# Fitting a minibinder to a streptococcal DUF5082 protein

The helical binding site on this DUF5082 domain-containing protein from Streptococcus mixes leucines and aromatic rings with charged side chains. A binder must shield the nonpolar parts from water without stranding the charges beside them.

Target sequence: MGEKAKLQAERTAALSKLQRVGDKIDALTTAKNKLESYNTEISYKLIDNDSIADTYHLDGTKYEKMTTDEQKLLTDLTGLFNSKRDPVITALESKISSLGIERDELEDLITSLDFSISYAKN

Starting minibinder, 64 residues: MEEFIDLAEALAEIIEELSPEQREQVRSDFREAFETIAAALAVIGNPSEEDKERFRNIKRRVIQ

Folding the sequences together gives this model.
Amino acid sequence: MGEKAKLQAERTAALSKLQRVGDKIDALTTAKNKLESYNTEISYKLIDNDSIADTYHLDGTKYEKMTTDEQKLLTDLTGLFNSKRDPVITALESKISSLGIERDELEDLITSLDFSISYAKN
Amino acid sequence: MEEFIDLAEALAEIIEELSPEQREQVRSDFREAFETIAAALAVIGNPSEEDKERFRNIKRRVIQ
Repeated sequence: MGEKAKLQAERTAALSKLQRVGDKIDALTTAKNKLESYNTEISYKLIDNDSIADTYHLDGTKYEKMTTDEQKLLTDLTGLFNSKRDPVITALESKISSLGIERDELEDLITSLDFSISYAKN
Repeated sequence: MEEFIDLAEALAEIIEELSPEQREQVRSDFREAFETIAAALAVIGNPSEEDKERFRNIKRRVIQ
């Protein structure tokens, strides 16, 4: 295999990896955005809507008024969800950031390979 | 990795503490949240066979 063909094979491999890194960033960004959105819906369905006696949820179901003990339980459960979600969001942000660095490095590599290929013999 | 499993366990614990009426109100949202966690875990991690079994057990509690 000549020097130019070696460089072209390396460029093809870098492009393939760049695609996989981009797909991961997209997937994790989608997951992060979805997990961030659940706080409002869960709180509304279980806790915020309960302050209005005999009202309907956004899905049309009717809630009955709760006791103070039931309200505390639901507040505690919503707090549990939020407390466990927050570290996940942080982990997703960290991984997305590191993948972004990898993406930038692959783009630089591809640019360097394009330059080297333009001067390569054979 | 552990934080993703911890969140999935929290979903199961919450579902199990709710009344049947409350579970129906949030079931779709919890299923989607669980599936979102699973999708992220598949992209990020290399879960052990033990972690995979933990996740399968949690799935049955949340999605069933």

All structures and binding effects here are computed, and would need experiments to confirm them. Each design applies its mutations to the parent, the best binder so far.

## V43D + I44E

Q: In the binder's second helix, Val43 rests on target Lys24 and Leu28, and Ile44 on Leu28 and Lys95. Would V43D + I44E be worth keeping?

A: No, predicted binding declines sharply, and no reliable pose emerges. Despite the nearby lysines, placing carboxylates against Leu28 probably costs too much in lost hydration.

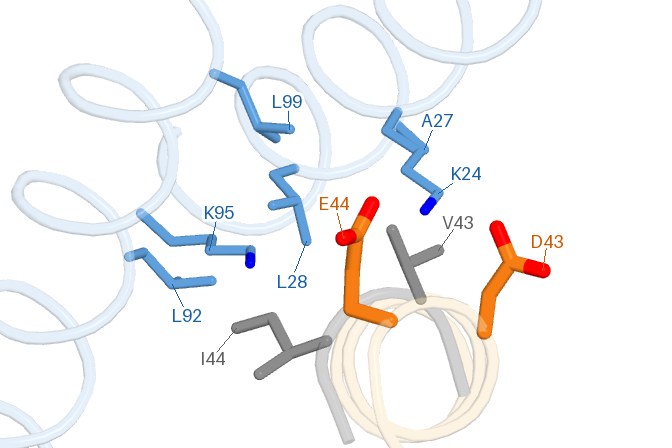
V43D + I44E laid onto the parent's pose near target Lys24, Leu28 and Lys95, with old side chains gray, new ones orange and target residues blue. Each close-up shows one of several predicted models, with close polar atoms joined by dashes; a bond that most other predictions lack is treated as absent in the text.

## D6W + A10W

Q: In the binder's first helix, Asp6 grazes target Lys84, while Ala10 sits against Leu80 and Lys84. Is D6W + A10W tolerated without loss of affinity?

A: No, much predicted affinity is lost, and the binder's placement becomes uncertain. Tryptophan may not fit where alanine lies so close to the target, though neither mutation is tested alone.

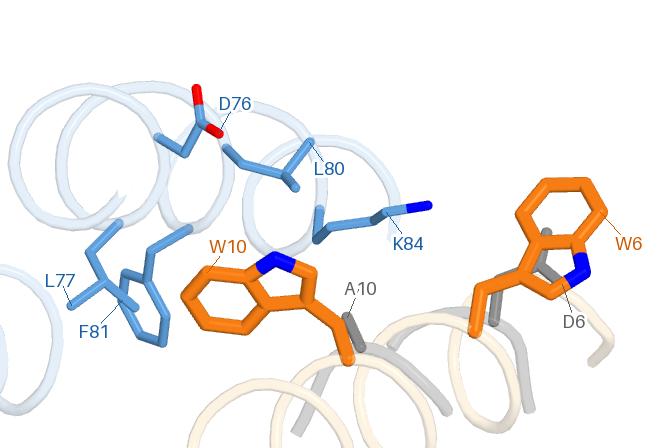
D6W + A10W beside target Leu80, Phe81 and Lys84.

## F4V

Q: Binder Phe4, in the first helix, covers target Val88, Ala91 and Leu92. Would the F4V variant bind less well than the parent?

A: Yes, far less well in the prediction, with no dependable pose. Valine is also nonpolar, so this patch probably needs the ring's reach and breadth.

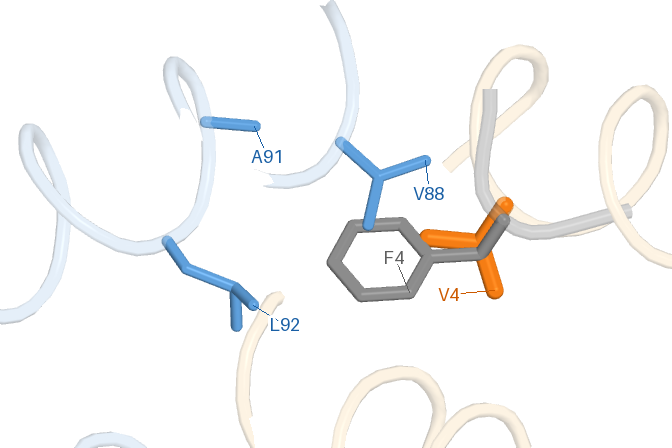
F4V near target Val88, Ala91 and Leu92.

## E32A + A33I

Q: Binder Glu32 and Ala33, in the second helix, both touch target Tyr38, and Glu32 hydrogen-bonds to it through the backbone. Is E32A + A33I worth adopting?

A: Yes, predicted binding improves, and this design becomes the parent. Both new residues touch Tyr38, and Ile33 also reaches target Phe81. Filling the space between these rings may outweigh the loss of hydrogen bonds to Tyr38 from binder positions 32 and 36, although the mutations' shares cannot be separated.

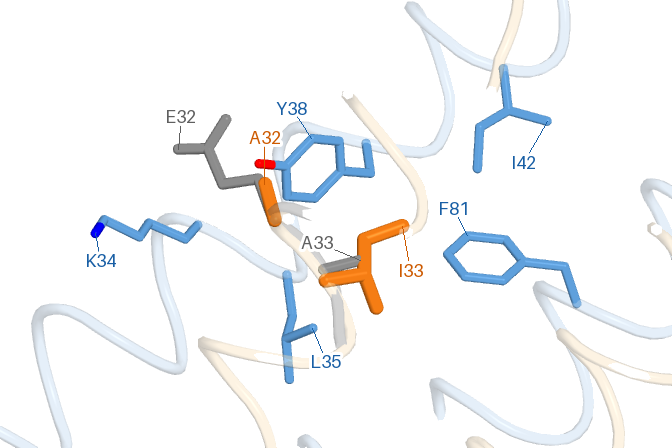
E32A + A33I beside target Tyr38 and Phe81.

## L7E + Q22F

Q: Binder Leu7 lies among target Phe81, Lys84, Arg85 and Val88, while Gln22, early in the second helix, brushes Leu46 and Leu74. Is L7E + Q22F tolerated?

A: No, predicted affinity drops steeply, without a trustworthy pose. Glutamate probably suits Leu7's enclosed, largely nonpolar setting poorly, even with positive charges nearby. Phe22 may also contribute.

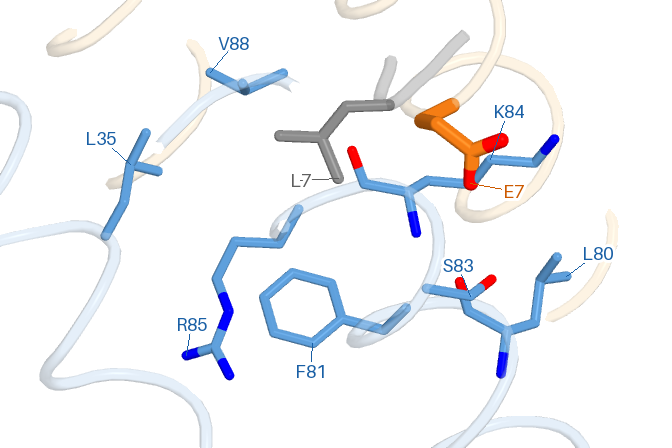
L7E laid onto the parent's pose among target Phe81, Lys84, Arg85 and Val88.

## E3G + I33V

Q: Binder Glu3, near the N-terminus, leans on target Pro87 and Val88, and Ile33 spans Tyr38 and Phe81. Would E3G + I33V bind less well?

A: Yes, modelled binding is much weaker. Gly3 only skims target Lys84 and Val88, Val33 no longer reaches Phe81, and binder Thr36 leaves target Lys34. Both mutations remove contact surface, and glycine may also loosen the helix.

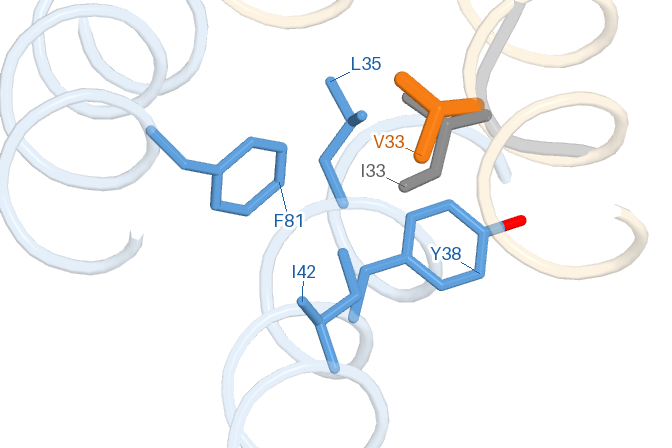
I33V near target Tyr38 and Phe81.

## Q25R

Q: Binder Gln25, in the second helix, makes glancing contact with target Lys45 and Asn49. Would Q25R be worth keeping?

A: Yes, computed binding improves, making this the new parent. Arg25 forms a salt bridge with target Asp50, though binder Thr36 loses touch with target Lys34. Arginine's length and positive charge probably let it engage polar groups that glutamine misses.

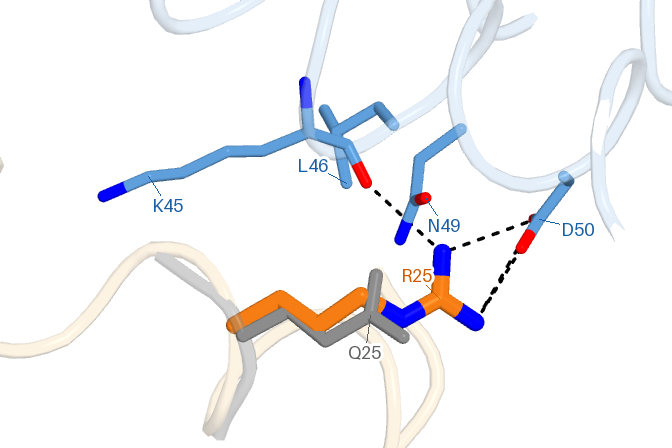
Q25R near target Lys45, Asn49 and Asp50.

## D29L + L41M

Q: In the binder's second helix, Asp29 touches target Tyr38 and forms a salt bridge with Lys45, but sits close to the like-charged Glu41. Binder Leu41 has no steady target contact. Is D29L + L41M tolerated?

A: Yes, predicted affinity even improves, and this design takes over as parent. Leu29 nestles against target Tyr38, Glu41 and Ile42, while Met41 stays off the interface. Binder Glu13 gains target Leu80, and Thr36 regains Lys34 and its hydrogen bond to Tyr38, although Ile44 leaves Leu28. Trading repulsion for nonpolar contact plausibly repays the lost salt bridge, but D29L is not tested alone.

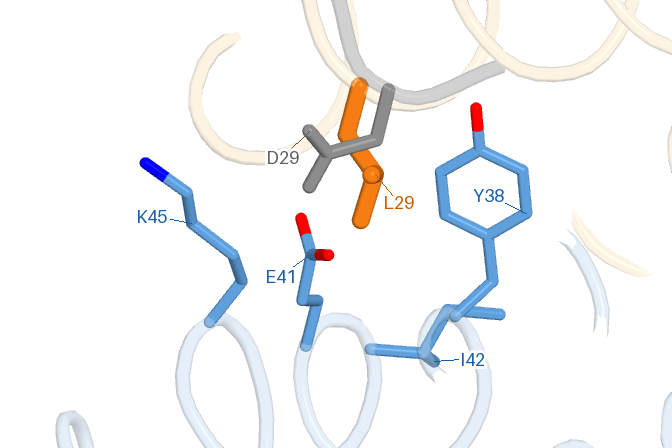
D29L among target Tyr38, Glu41, Ile42 and Lys45.

## I14W + I33Y

Q: Binder Ile14, in the first helix, meets target Leu77 and Phe81, and Ile33 meets Tyr38 and Phe81. Would I14W + I33Y bind less well?

A: Yes, it is predicted to bind less well. Trp14 spreads over target Ile42, Leu46, Leu73, Asp76, Leu77 and Leu80 and hydrogen-bonds to Leu73's backbone, while Tyr33 adds Leu35. However, binder positions 7 and 14 lose target Phe81, Glu13 loses Leu80, and Glu17 loses Leu77. The larger rings may shift the first helix, so that broader contact gives a poorer fit.

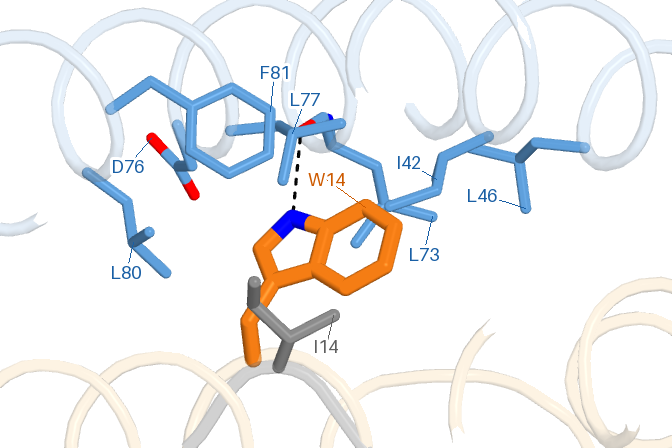
I14W among target Ile42, Leu46, Leu73, Leu77 and Leu80.

## T36W + A40W

Q: In the binder's second helix, Thr36 touches target Ala31, Lys34 and Leu35 and hydrogen-bonds to Tyr38. Binder Ala40 skims Leu28, Ala31 and Leu92. Is T36W + A40W worth adopting?

A: No, predicted binding declines greatly. Trp36 reaches target Val88 and Leu92 and hydrogen-bonds to Ala31's backbone instead of Tyr38, while Trp40 covers Ala27, Leu28 and Ala31. Binder Glu3 loses target Ala91, Phe4 loses Leu92, and Arg25 loses a hydrogen bond. The added bulk probably displaces existing contacts.

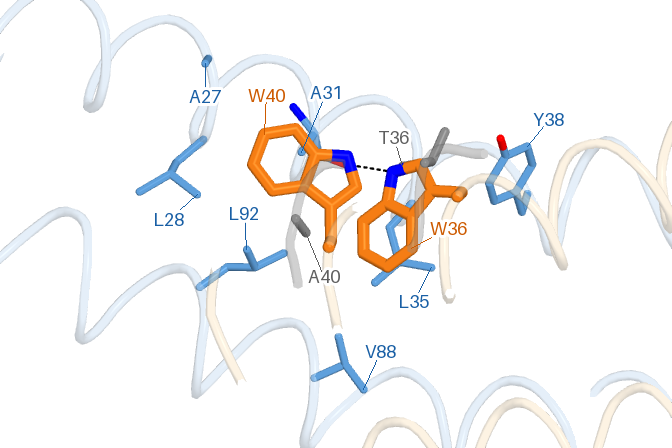
T36W + A40W near target Leu28, Ala31, Tyr38 and Leu92.

## Q22I

Q: Binder Gln22 now rests on target Leu46. Is Q22I tolerated?

A: No, the predicted loss is large, and no pose is convincing. The contacts do not explain this, since isoleucine would seem a natural partner for leucine.

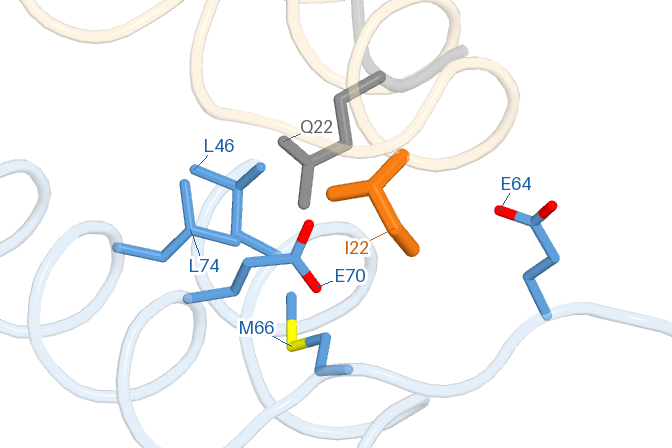
Q22I near target Leu46 and Leu74.

## R25M

Q: In this parent, binder Arg25 hydrogen-bonds to the backbone of target Lys45, rather than pairing with Asp50. Would R25M bind less well?

A: Yes, far less well by prediction, with its position unresolved. Methionine is long and flexible but offers neither charge nor a side-chain hydrogen-bond donor, which this polar edge appears to favor.

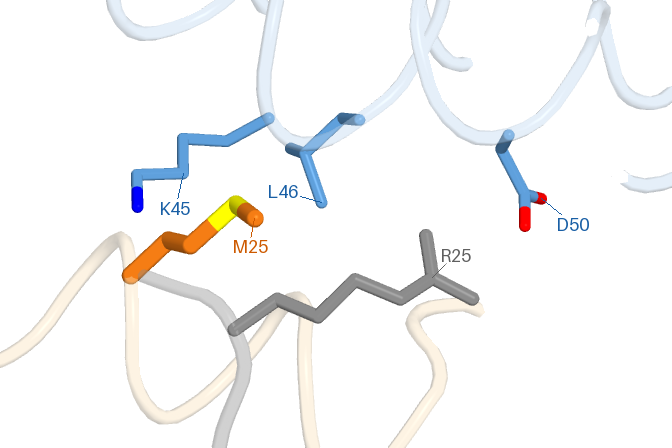
R25M laid onto the parent's pose near target Lys45, Leu46 and Asp50.

## F4N + I44A

Q: Binder Phe4 covers target Val88 and Leu92, and Ile44 contacts Ala91, Leu92 and Lys95. Would F4N + I44A be worth keeping?

A: No, computed binding falls sharply, leaving no credible pose. Both mutations strip nonpolar surface from around target Leu92. Shrinking Phe4 was damaging on its own, so Ala44's share is unknown.

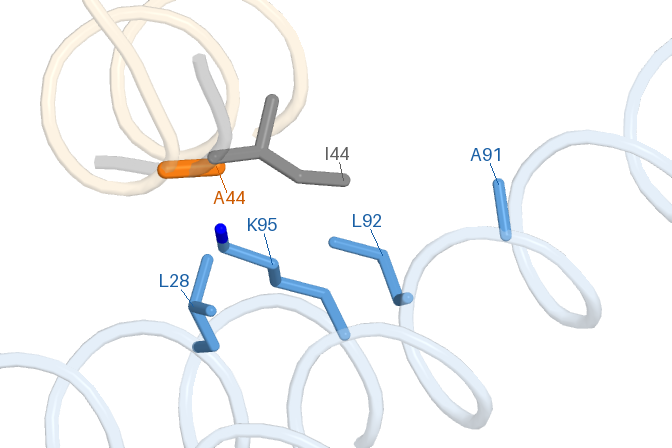
I44A near target Ala91, Leu92 and Lys95.

## E3P + V43T

Q: Binder Glu3 touches target Pro87, Val88 and Ala91, and Val43 touches Lys24 and Leu28. Is E3P + V43T tolerated?

A: Yes, with predicted affinity about unchanged, so the parent stays. Pro3 keeps target Pro87 and Val88, and Thr43 keeps both of valine's partners. Proline often fits a helix's first turn, and threonine resembles valine in shape, which may explain the tolerance.

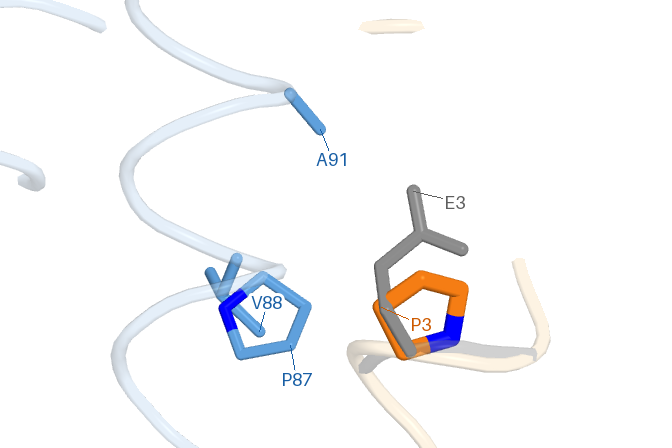
E3P beside target Pro87, Val88 and Ala91.

## Q22I + V26L

Q: Binder Gln22 and Val26, a helical turn apart, both touch target Leu46. Would Q22I + V26L bind less well?

A: Yes, predicted binding is far weaker. Ile22 has no steady contact, and Leu26 moves to target Lys45. Binder Leu18 also leaves target Leu46, and Arg25 loses its hydrogen bond. Uncovering Leu46 is probably costly, but Q22I already fares badly alone, so Leu26's effect is unclear.

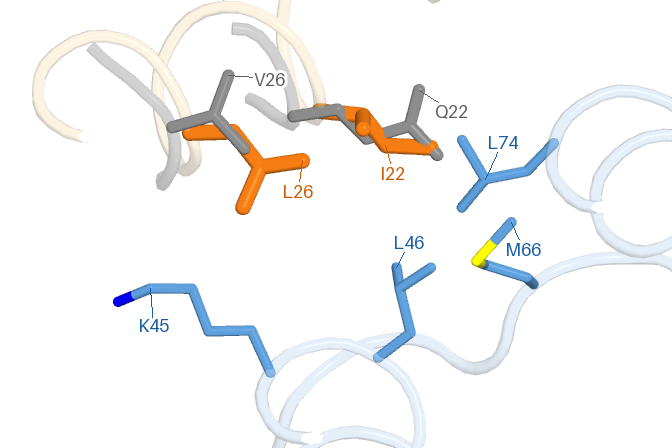
Q22I + V26L near target Lys45 and Leu46.

## D6Y

Q: Binder Asp6 only grazes target Lys84. Is D6Y worth adopting?

A: Not especially; predicted binding barely changes, and the parent is retained. Tyr6 has the same marginal contact, suggesting a mostly exposed position. This points toward Trp10 as the problem in D6W + A10W, without proving it.

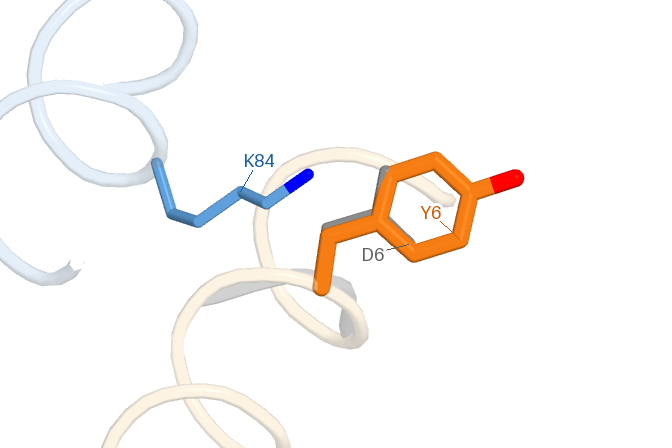
D6Y beside target Lys84.

## L18F + R25W

Q: Binder Leu18, in the loop after the first helix, touches target Leu46, and Arg25 hydrogen-bonds to Lys45's backbone. Is L18F + R25W tolerated?

A: No, modelled affinity drops heavily. Phe18 adds target Leu74, and Trp25 lies against Asn49 without the hydrogen bond. Binder Gln22 and Val26 both leave target Leu46. Losing arginine is a likely cause, though the rings may also crowd their neighbors.

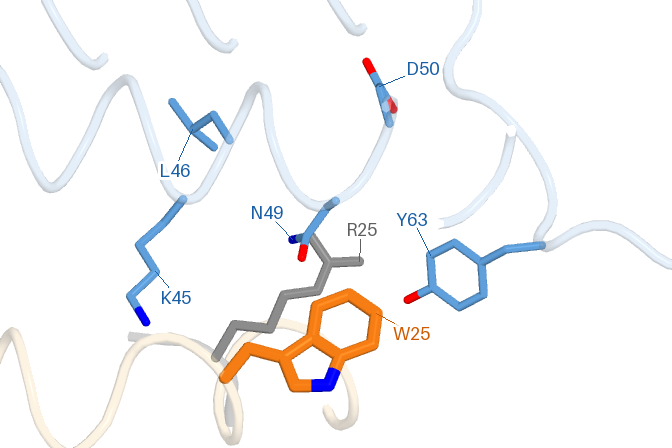
R25W near target Lys45, Asn49 and Asp50.

## E3V + R25D

Q: Binder Glu3 meets target Pro87, Val88 and Ala91, while Arg25 reaches Lys45's backbone. Would E3V + R25D bind less well?

A: Yes, much less well in the prediction. Val3 keeps target Pro87 and Val88, as Pro3 did, while Asp25 hardly reaches Lys45. Binder Thr36 also loses its nonpolar contact with target Tyr38. Suspicion falls mainly on aspartate, which is short, cannot donate arginine's hydrogen bond and shares target Asp50's charge.

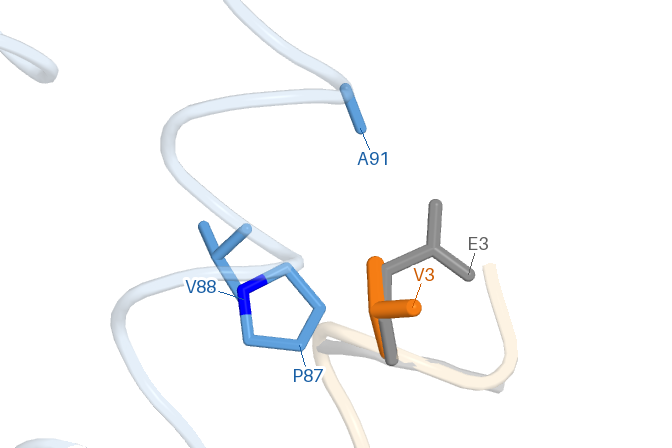
E3V beside target Pro87, Val88 and Ala91.

## What this target wants from a binder

The best design carries Q25R + D29L + E32A + A33I + L41M. It is predicted to bind far better than the start, with a confidently modelled interface.

Final sequence: MEEFIDLAEALAEIIEELSPEQRERVRSLFRAIFETIAAAMAVIGNPSEEDKERFRNIKRRVIQ

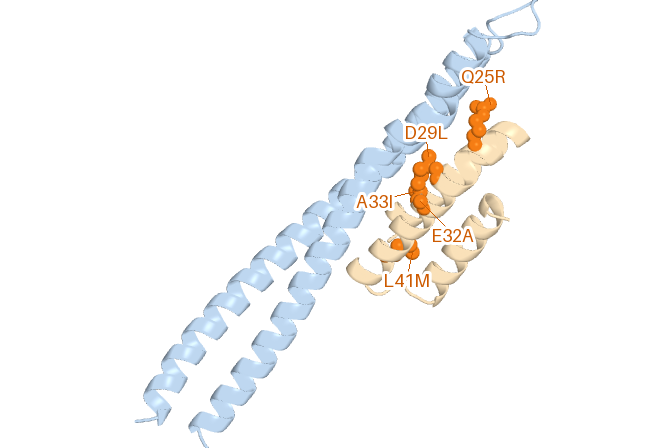
The whole final complex, with the target pale blue, the binder pale orange and side chains that differ from the start as orange spheres.

The predictions favor a closely fitted nonpolar face. On the binder's first helix, that means a large ring at Phe4 over target Val88 and Leu92, a small Ala10 against Leu80, and aliphatic Leu7, Leu11 and Ile14 around Phe81. On the second, binder Leu29 and Phe30 cover target Ile42, Ile33 spans Tyr38 and Phe81, and compact Thr36 hydrogen-bonds to Tyr38. Binder Val43 and Ile44 extend the face to target Leu28 and Leu92.

Near target Leu46, the predictions favor keeping binder Leu18, Gln22 and Val26, with arginine at position 25 to reach the neighboring polar groups. Binder position 6 accepts tyrosine, and positions 3 and 43 accept proline and threonine together.

The predictions disfavor shrinking Phe4, replacing Arg25 and putting isoleucine at position 22. Designs that put acids on the nonpolar face or tryptophans into snug positions also fare poorly, although that evidence comes from paired mutations. Added contacts seem to help only when the surrounding fit survives.